# A minibinder interface on a bacterial tRNA methyltransferase

A tyrosine on one of the target's helices sits at the heart of this site, ringed by side chains from the binder's first and third helices. The target is a putative bacterial tRNA (cytidine(34)-2'-O)-methyltransferase, and the design is a 74-residue minibinder. All structures and binding effects here are computed, and only experiments could confirm them.

Target sequence: MHIVLVEPEIPPNTGNIARLCAATKTPLHLIKPLGFSLEDRYLKRAGLDYWKHVELKIWNSWQEYRENMPNRLVLSSARRGQALHEFKFEADDALVFGCETQGLPEYVLECSEHRVRIPIWGEVRSLNLANSAGIILYQGLHSAGLLP

Starting binder: GPTLEQLLIFFEETQDGMSVDLEDEFGISPDSPKFKEFRKRMDEVREYVKKNAEKLTKQSLFNELLAIFEAALQ

Modelled complex:
């Protein structure tokens, strides 16, 4: 099971997801373009150390990622998809998240019918990307029998 | 270019993440003068974004937020 961030834009969010991946030994895949650099002054000052513990791959494009990674794609969606607790995850699922301001691009959406939604019944319409990644990863690990 | 809505999402999530890091990674208390100044400057940037979105890119906005964050570490 691995996480894919498609065109991530906000350095603190990607930093928090990298920390999540380090803590769970989950491979992290970033699809360019990135809204930041890994050499960014912020990432160097705020959270350098846990990047060393992340199995990280950076891809020049979605096509390059797809040509090399045959995994089943499970797309995170704020508005559409099967409720998280009803979705059946598999051990080799790629958990795919869109950029913070626009979500998943159409060329990614066309690649999979597997879509998962975190139910929200409170006074907000969406969750922060890093929070969504943590919630979906842990449910995915639990559902696939990968939690220690 | 980014819309006002996109710039406000970008701003709020970035400054919130920076706020958490000031306390958790750098031990700067939310009650400290440095943290209070950080908040004040972030409030000023929020108002600037609301009035001047057409002059901003995500990169130019991030550079300003980073300068504020670095000042809080001085």

That tyrosine is Tyr42, and the target's Arg41 and Arg45 lie on the same helix. The site also includes target loops carrying Glu9, Glu100, Thr101 and Asn128. Each trial makes one mutation in the working design, the best binder so far, and is compared with it.

## Helix 1 at the target's Pro12 and Asn13

Trial 1 changes the binder's Thr14 to Ser, and predicted affinity rises. Threonine rests against the target's Pro12, whereas serine only grazes Pro12 and Ile10. The binder's Phe62 now reaches Pro12, so removing a methyl group may let that ring settle closer. Ser14 joins the working design.

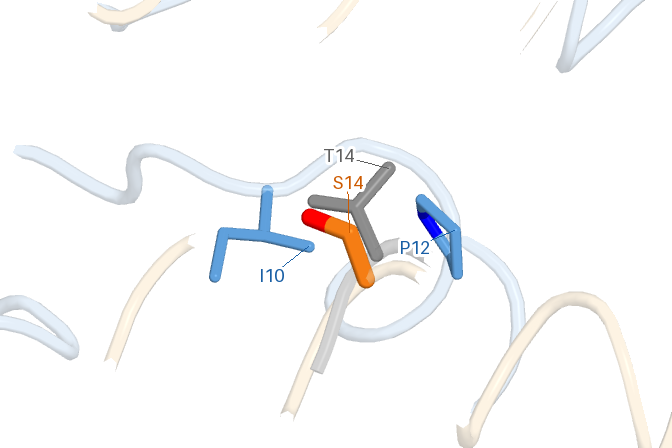
Binder Thr14 to Ser beside Ile10 and Pro12, with the old side chain in gray, the new one in orange and target residues in blue. These views use one predicted model apiece and draw its polar contacts as dashes; the text counts only contacts that most of the models share.

In trial 2, binder Glu13 to Tyr makes the modelled interaction much weaker. Glutamate hydrogen bonds to the target's Asn13 and Asn128 and lies against its Glu100. With tyrosine, the binder has no reliable placement, possibly because the ring is too bulky for this polar spot. Glu13 stays.

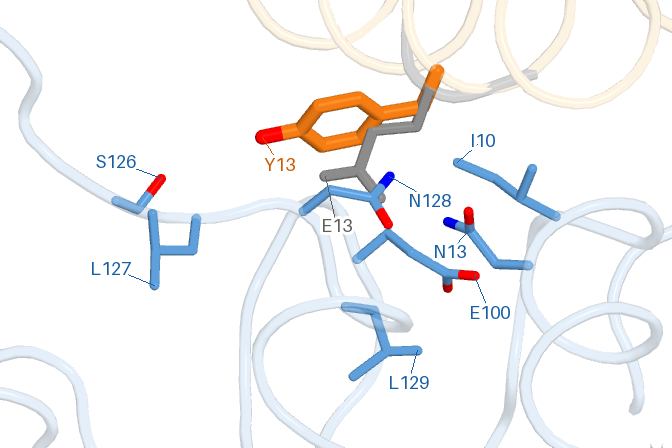
Binder Glu13 to Tyr among target residues including Asn13, Glu100 and Asn128.

## The arginine patch and the target's loops

Trial 3, Glu70 to Gln on binder helix 3, is disfavored by the calculation. Glutamate forms salt bridges with the target's Arg41 and Arg45. Glutamine still touches Arg45 but has no charge to pair with either, which is the likely cost. The binder's Leu66 also loses contact with Arg41, and the mutation is dropped.

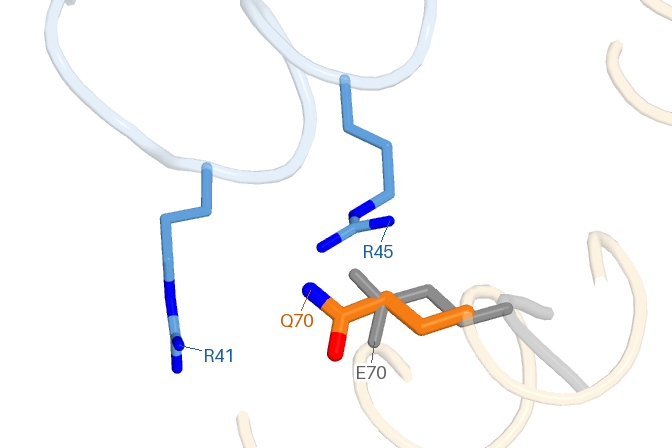
Binder Glu70 to Gln beside the target's Arg41 and Arg45.

Trial 4 takes binder Glu13 to Ala, and predicted affinity falls sharply. A methyl group cannot replace glutamate's hydrogen bonds to the target's Asn13 and Asn128, and no dependable complex emerges. Since a small residue fares badly too, bulk alone seems not to be the issue here. The working design is unchanged.

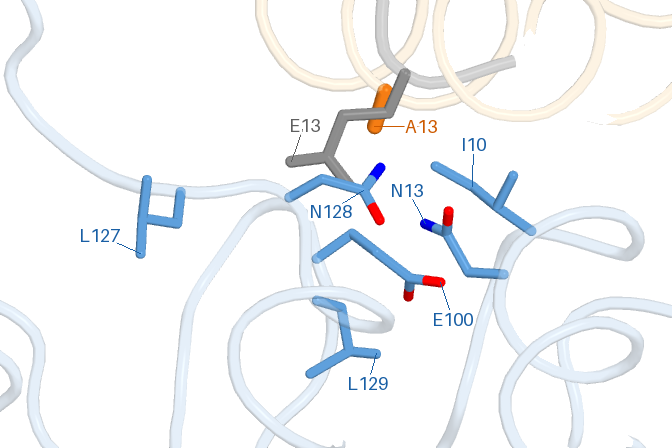
Binder Glu13 to Ala, with the target's Asn13, Glu100 and Asn128 nearby.

With Lys58 to Met on binder helix 3 in trial 5, the modelled interaction gets weaker. Lysine makes a salt bridge to the target's Glu9 and a hydrogen bond to its Thr101, while methionine merely brushes Thr101. The bridge from binder Glu70 to target Arg45 also disappears. The charged tip appears to matter more than the long chain, and Lys58 is kept.

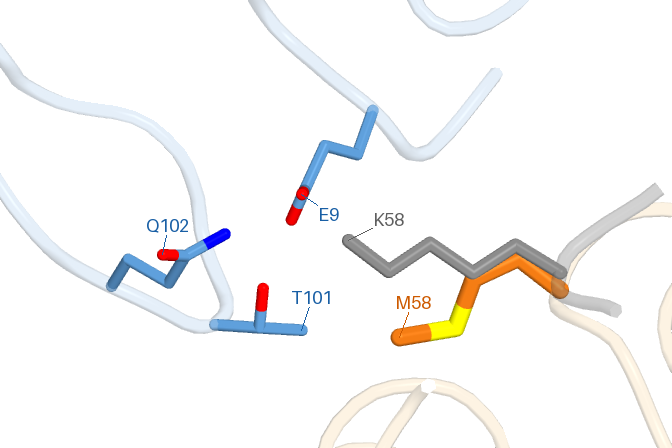
Binder Lys58 to Met near the target's Glu9, Thr101 and Gln102.

Trial 6 changes Gln6 to Phe near the start of binder helix 1, and the calculation strongly disfavors it. Glutamine lies against the target's Thr101, but the variant cannot be placed with confidence. A rigid, nonpolar ring may suit this polar loop poorly, though there are no trustworthy new contacts to check. Gln6 remains.

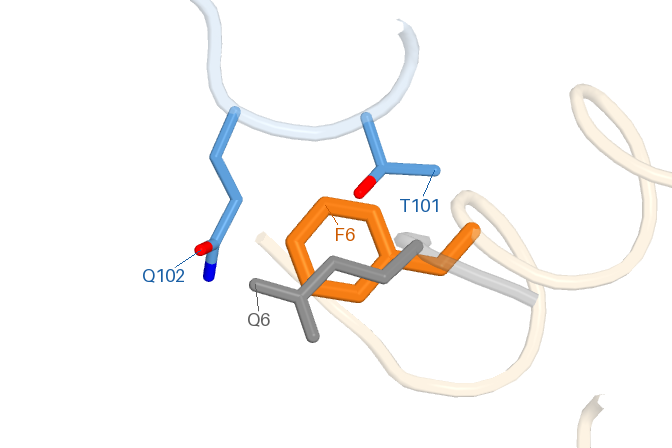
Binder Gln6 to Phe next to the target's Thr101 and Gln102.

In trial 7, binder Glu13 to Ile brings a large fall in predicted affinity. Isoleucine has no polar group to offer the target's Asn13 and Asn128, and the bound arrangement becomes uncertain. Together with tyrosine and alanine, it suggests that the position needs hydrogen-bonding atoms at about glutamate's reach. The mutation is discarded.

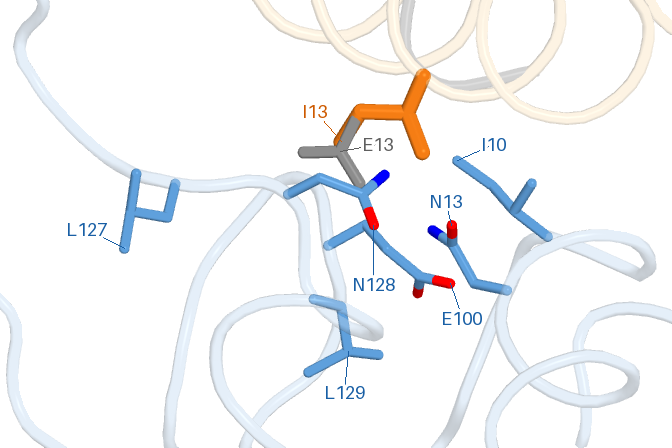
Binder Glu13 to Ile, overlaid on the earlier design's pose, near the target's Asn13, Glu100 and Asn128.

## Along the binding face of helix 1

Trial 8, binder Asp21 to Ile, leaves predicted affinity about the same. Aspartate hydrogen bonds to the target's Tyr42, whereas isoleucine nestles against its Asn16, Ala46 and Leu48. Other contacts appear, including a salt bridge from binder Asp24 to target Arg19. The gains may simply offset the lost hydrogen bond, and the working design keeps Asp21.

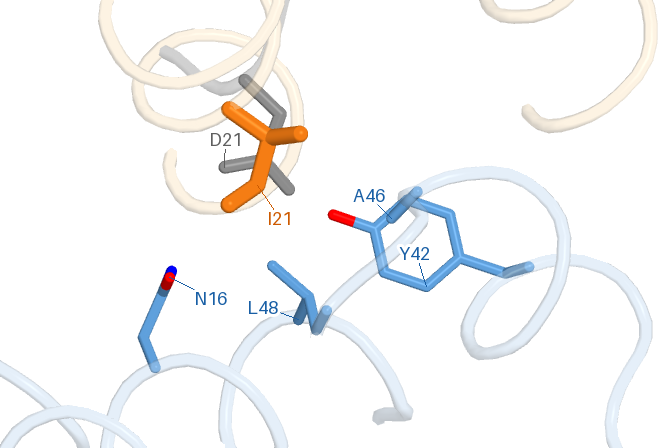
Binder Asp21 to Ile among the target's Asn16, Tyr42, Ala46 and Leu48.

Trial 9 changes binder Glu13 to Gln, and the modelled interaction gets much stronger. Glutamine keeps the hydrogen bond to the target's Asn13 and still lies against Glu100 and Asn128, exchanging the bond to Asn128 for one to the Leu129 backbone. It has nearly glutamate's shape but is neutral, so it probably preserves the polar fit while relieving repulsion from Glu100. Gln13 is carried forward.

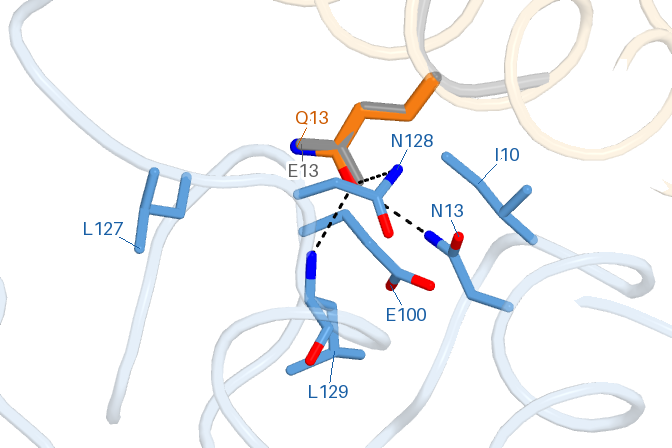
Binder Glu13 to Gln with the target's Asn13, Glu100, Asn128 and Leu129.

Binder Glu25 to Ile, in trial 10, is heavily disfavored by the calculation. Glutamate pairs with the target's Arg19 and both touches and hydrogen bonds to its Tyr50. Isoleucine can supply neither polar interaction, which may be why the variant finds no convincing position on the target. Glu25 is retained.

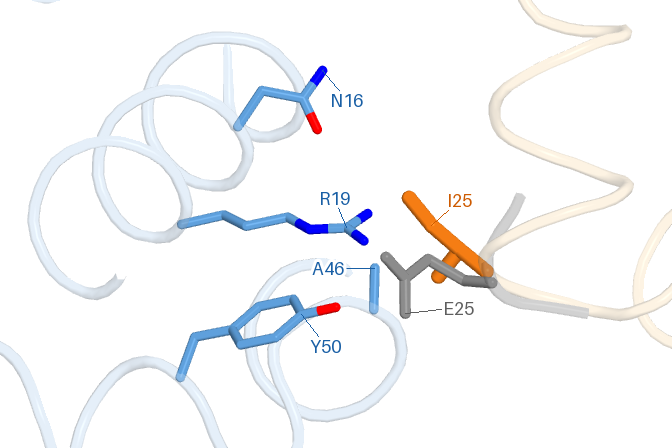
Binder Glu25 to Ile, overlaid on the earlier design's pose, near the target's Asn16, Arg19, Ala46 and Tyr50.

Trial 11 takes binder Phe26 to Tyr, with little change in the modelled interaction. Either ring leans on the target's Arg45, and the added hydroxyl gains no partner. Elsewhere, binder Phe69 reaches Arg45 while binder Glu25 loses its hold on target Tyr50. Phe26 stays in the working design.

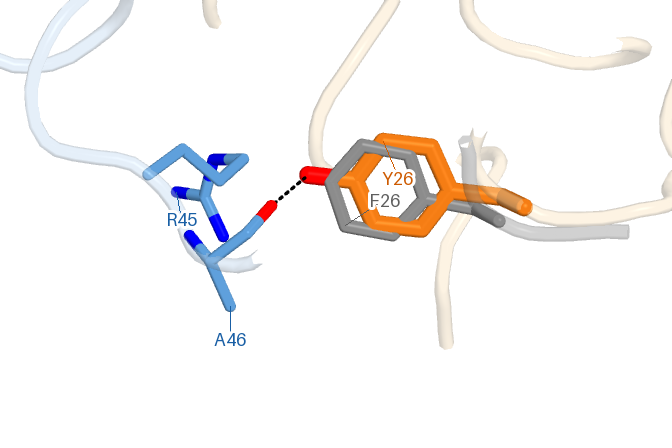
Binder Phe26 to Tyr beside the target's Arg45 and Ala46.

In trial 12, binder Ile9 to Gln lowers predicted affinity. Isoleucine sits against the target's Thr101, while glutamine only skims Thr101 and Glu100. A branched hydrocarbon probably covers the threonine better than a flexible amide does. Binder Lys58 gains some packing with target Glu9, binder Glu25 loses its packing with target Tyr50, and Ile9 is kept.

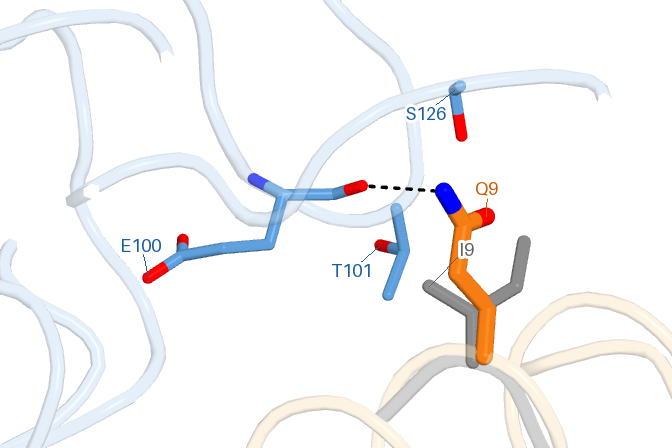
Binder Ile9 to Gln near the target's Glu100, Thr101 and Ser126.

## Around the target's Tyr42 and Arg45

Trial 13 changes Phe69 to Arg on binder helix 3, and predicted affinity falls steeply. Both side chains touch the target's Tyr42, but arginine brings a positive charge close to its Arg45. The binder's Glu70 and Leu73 also stop resting against Arg45, consistent with repulsion disturbing this patch. Phe69 remains.

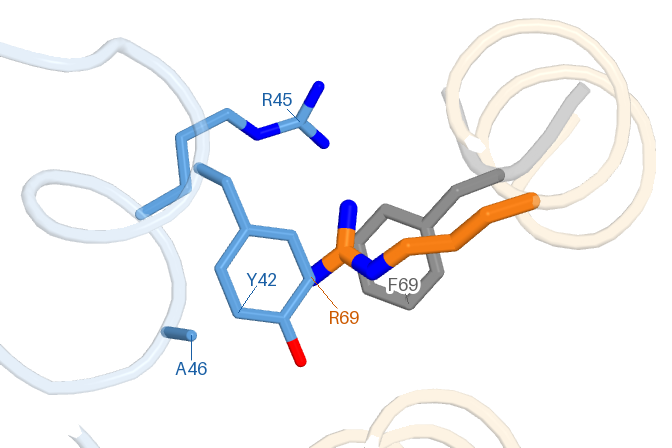
Binder Phe69 to Arg with the target's Tyr42, Arg45 and Ala46.

Trial 14, Leu66 to Phe on the same binder helix, is favored by the calculation. Leucine contacts the target's Arg41 and Tyr42, and phenylalanine extends that coverage to Arg45. The broad ring plausibly suits both the tyrosine and the long arginine side chains. Binder Asp21 gains a hydrogen bond to target Asn16, although binder Glu25 leaves target Tyr50 and binder Glu70 no longer lies against Arg45. Phe66 enters the working design.

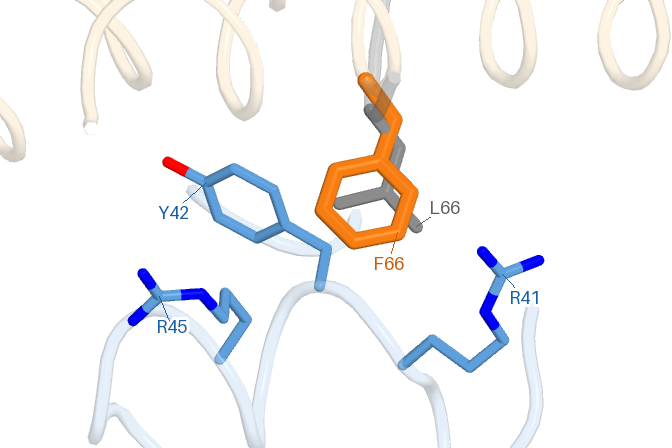
Binder Leu66 to Phe beside the target's Arg41, Tyr42 and Arg45.

When trial 15 changes binder Phe26 to Ser, the modelled interaction weakens. The ring covers the target's Arg45 and Ala46, whereas serine makes no lasting contact with the target. Binder Glu25 regains target Tyr50, but the bond from binder Asp21 to target Asn16 is lost. The missing ring surface is the likeliest cause, and Phe26 is kept.

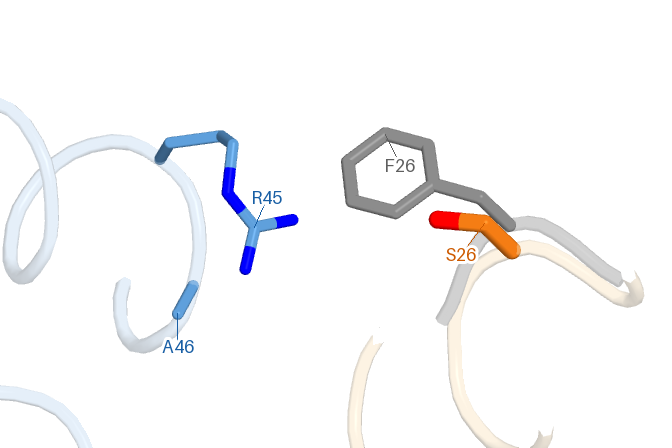
Binder Phe26 to Ser near the target's Arg45 and Ala46.

## The asparagine pocket and the edges of the interface

Trial 16 returns binder Gln13 to Glu, and predicted affinity falls a long way. Both residues hydrogen bond to the target's Asn13, Asn128 and Leu129 backbone, but glutamate sets a negative charge beside Glu100. With the bonding partners unchanged, charge repulsion is the most plausible explanation. Binder Asp21 and Phe26 also lose contact with target Asn16 and Arg45, respectively. Gln13 stays.

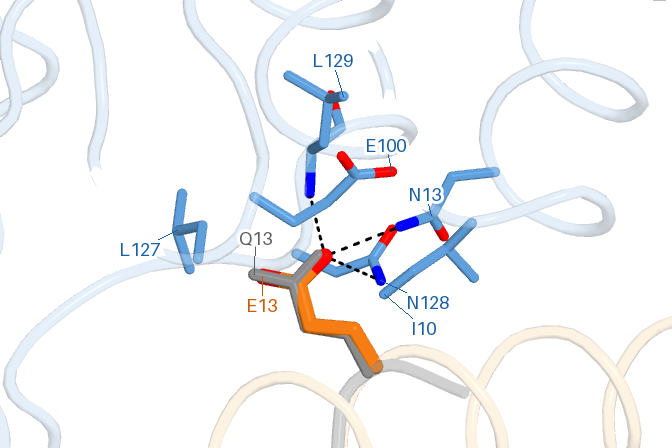
Binder Gln13 to Glu among the target's Asn13, Glu100, Asn128 and Leu129.

Trial 17 repeats binder Phe26 to Tyr, now with Phe66 present, and the calculation disfavors it. Tyrosine hydrogen bonds to the backbone of the target's Arg45 instead of lying across Arg45 and Ala46. Hydrogen bonds from binder Gln13 to target Asn128 and from binder Asp21 to target Asn16 disappear. The same mutation is neutral alongside Leu66, so the larger Phe66 may leave less room to adjust around Arg45. Phe26 is retained.

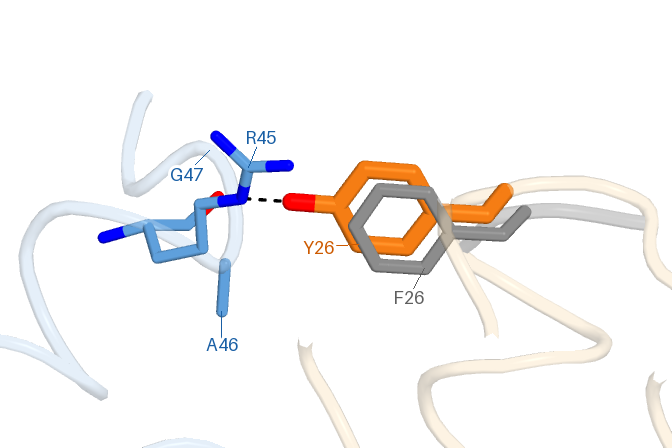
Binder Phe26 to Tyr with the target's Arg45, Ala46 and Gly47.

In trial 18, Glu64 to Met on binder helix 3 makes the modelled interaction far weaker. Glutamate has no persistent contact with the target, yet the variant lacks a reliable bound position. The interface contacts do not explain this result, and the mutation is dropped.

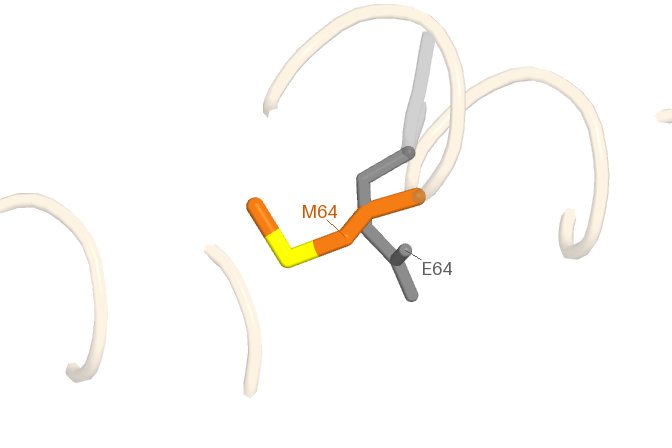
Binder Glu64 to Met, overlaid on the earlier design's pose, with no target residue close enough to draw.

## The interface as a whole

The best design is the one from trial 14, combining Thr14 to Ser, Glu13 to Gln and Leu66 to Phe. Its predicted affinity is far above that of the starting binder, and its interface is modelled with confidence.

Final binder: GPTLEQLLIFFEQSQDGMSVDLEDEFGISPDSPKFKEFRKRMDEVREYVKKNAEKLTKQSLFNELFAIFEAALQ

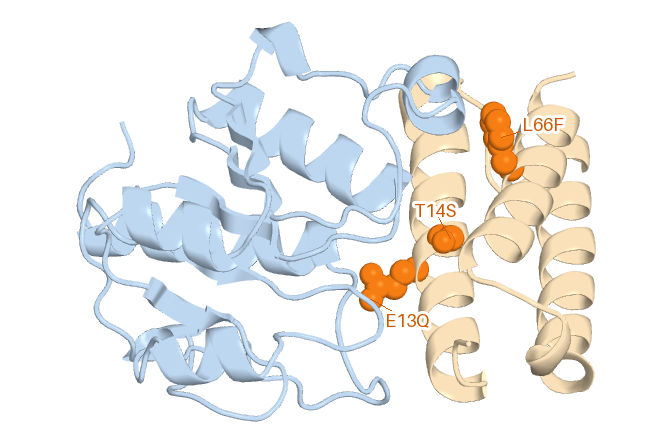
The whole final complex, with the target in pale blue, the binder in pale orange and side chains that differ from the start as orange spheres.

Around the target's Tyr42 and Arg45, the predictions favor a nonpolar, largely aromatic surface, supplied by binder Met18, Phe26, Phe62, Phe66, Phe69 and Leu73. Phenylalanine is preferred to leucine at position 66, and neither serine nor tyrosine improves on it at 26. The roles of Met18, Phe62 and Leu73 rest on contacts alone, as does that of binder Phe10 against target Glu9, Ile10 and Thr101.

In the polar parts of the site, the clearest predicted preference is for glutamine at binder position 13, a neutral side chain that can hydrogen bond beside the target's Glu100. The calculation also favors opposite charges, with binder Lys58 facing target Glu9 and binder Glu25 facing target Arg19. Binder Glu70 is preferred to glutamine where tested, although its salt bridges are absent from the final interface. A small serine suits position 14, Gln6 and Ile9 suit the target's Thr101, and position 21 accepts either aspartate or isoleucine.

The predictions argue against like charges, whether an acid at binder position 13 or an arginine at 69. They also disfavor replacing the polar residues at 6, 13, 25 and 58 with hydrophobic ones, and they warn against assuming that a residue outside the interface, such as binder Glu64, is free to change.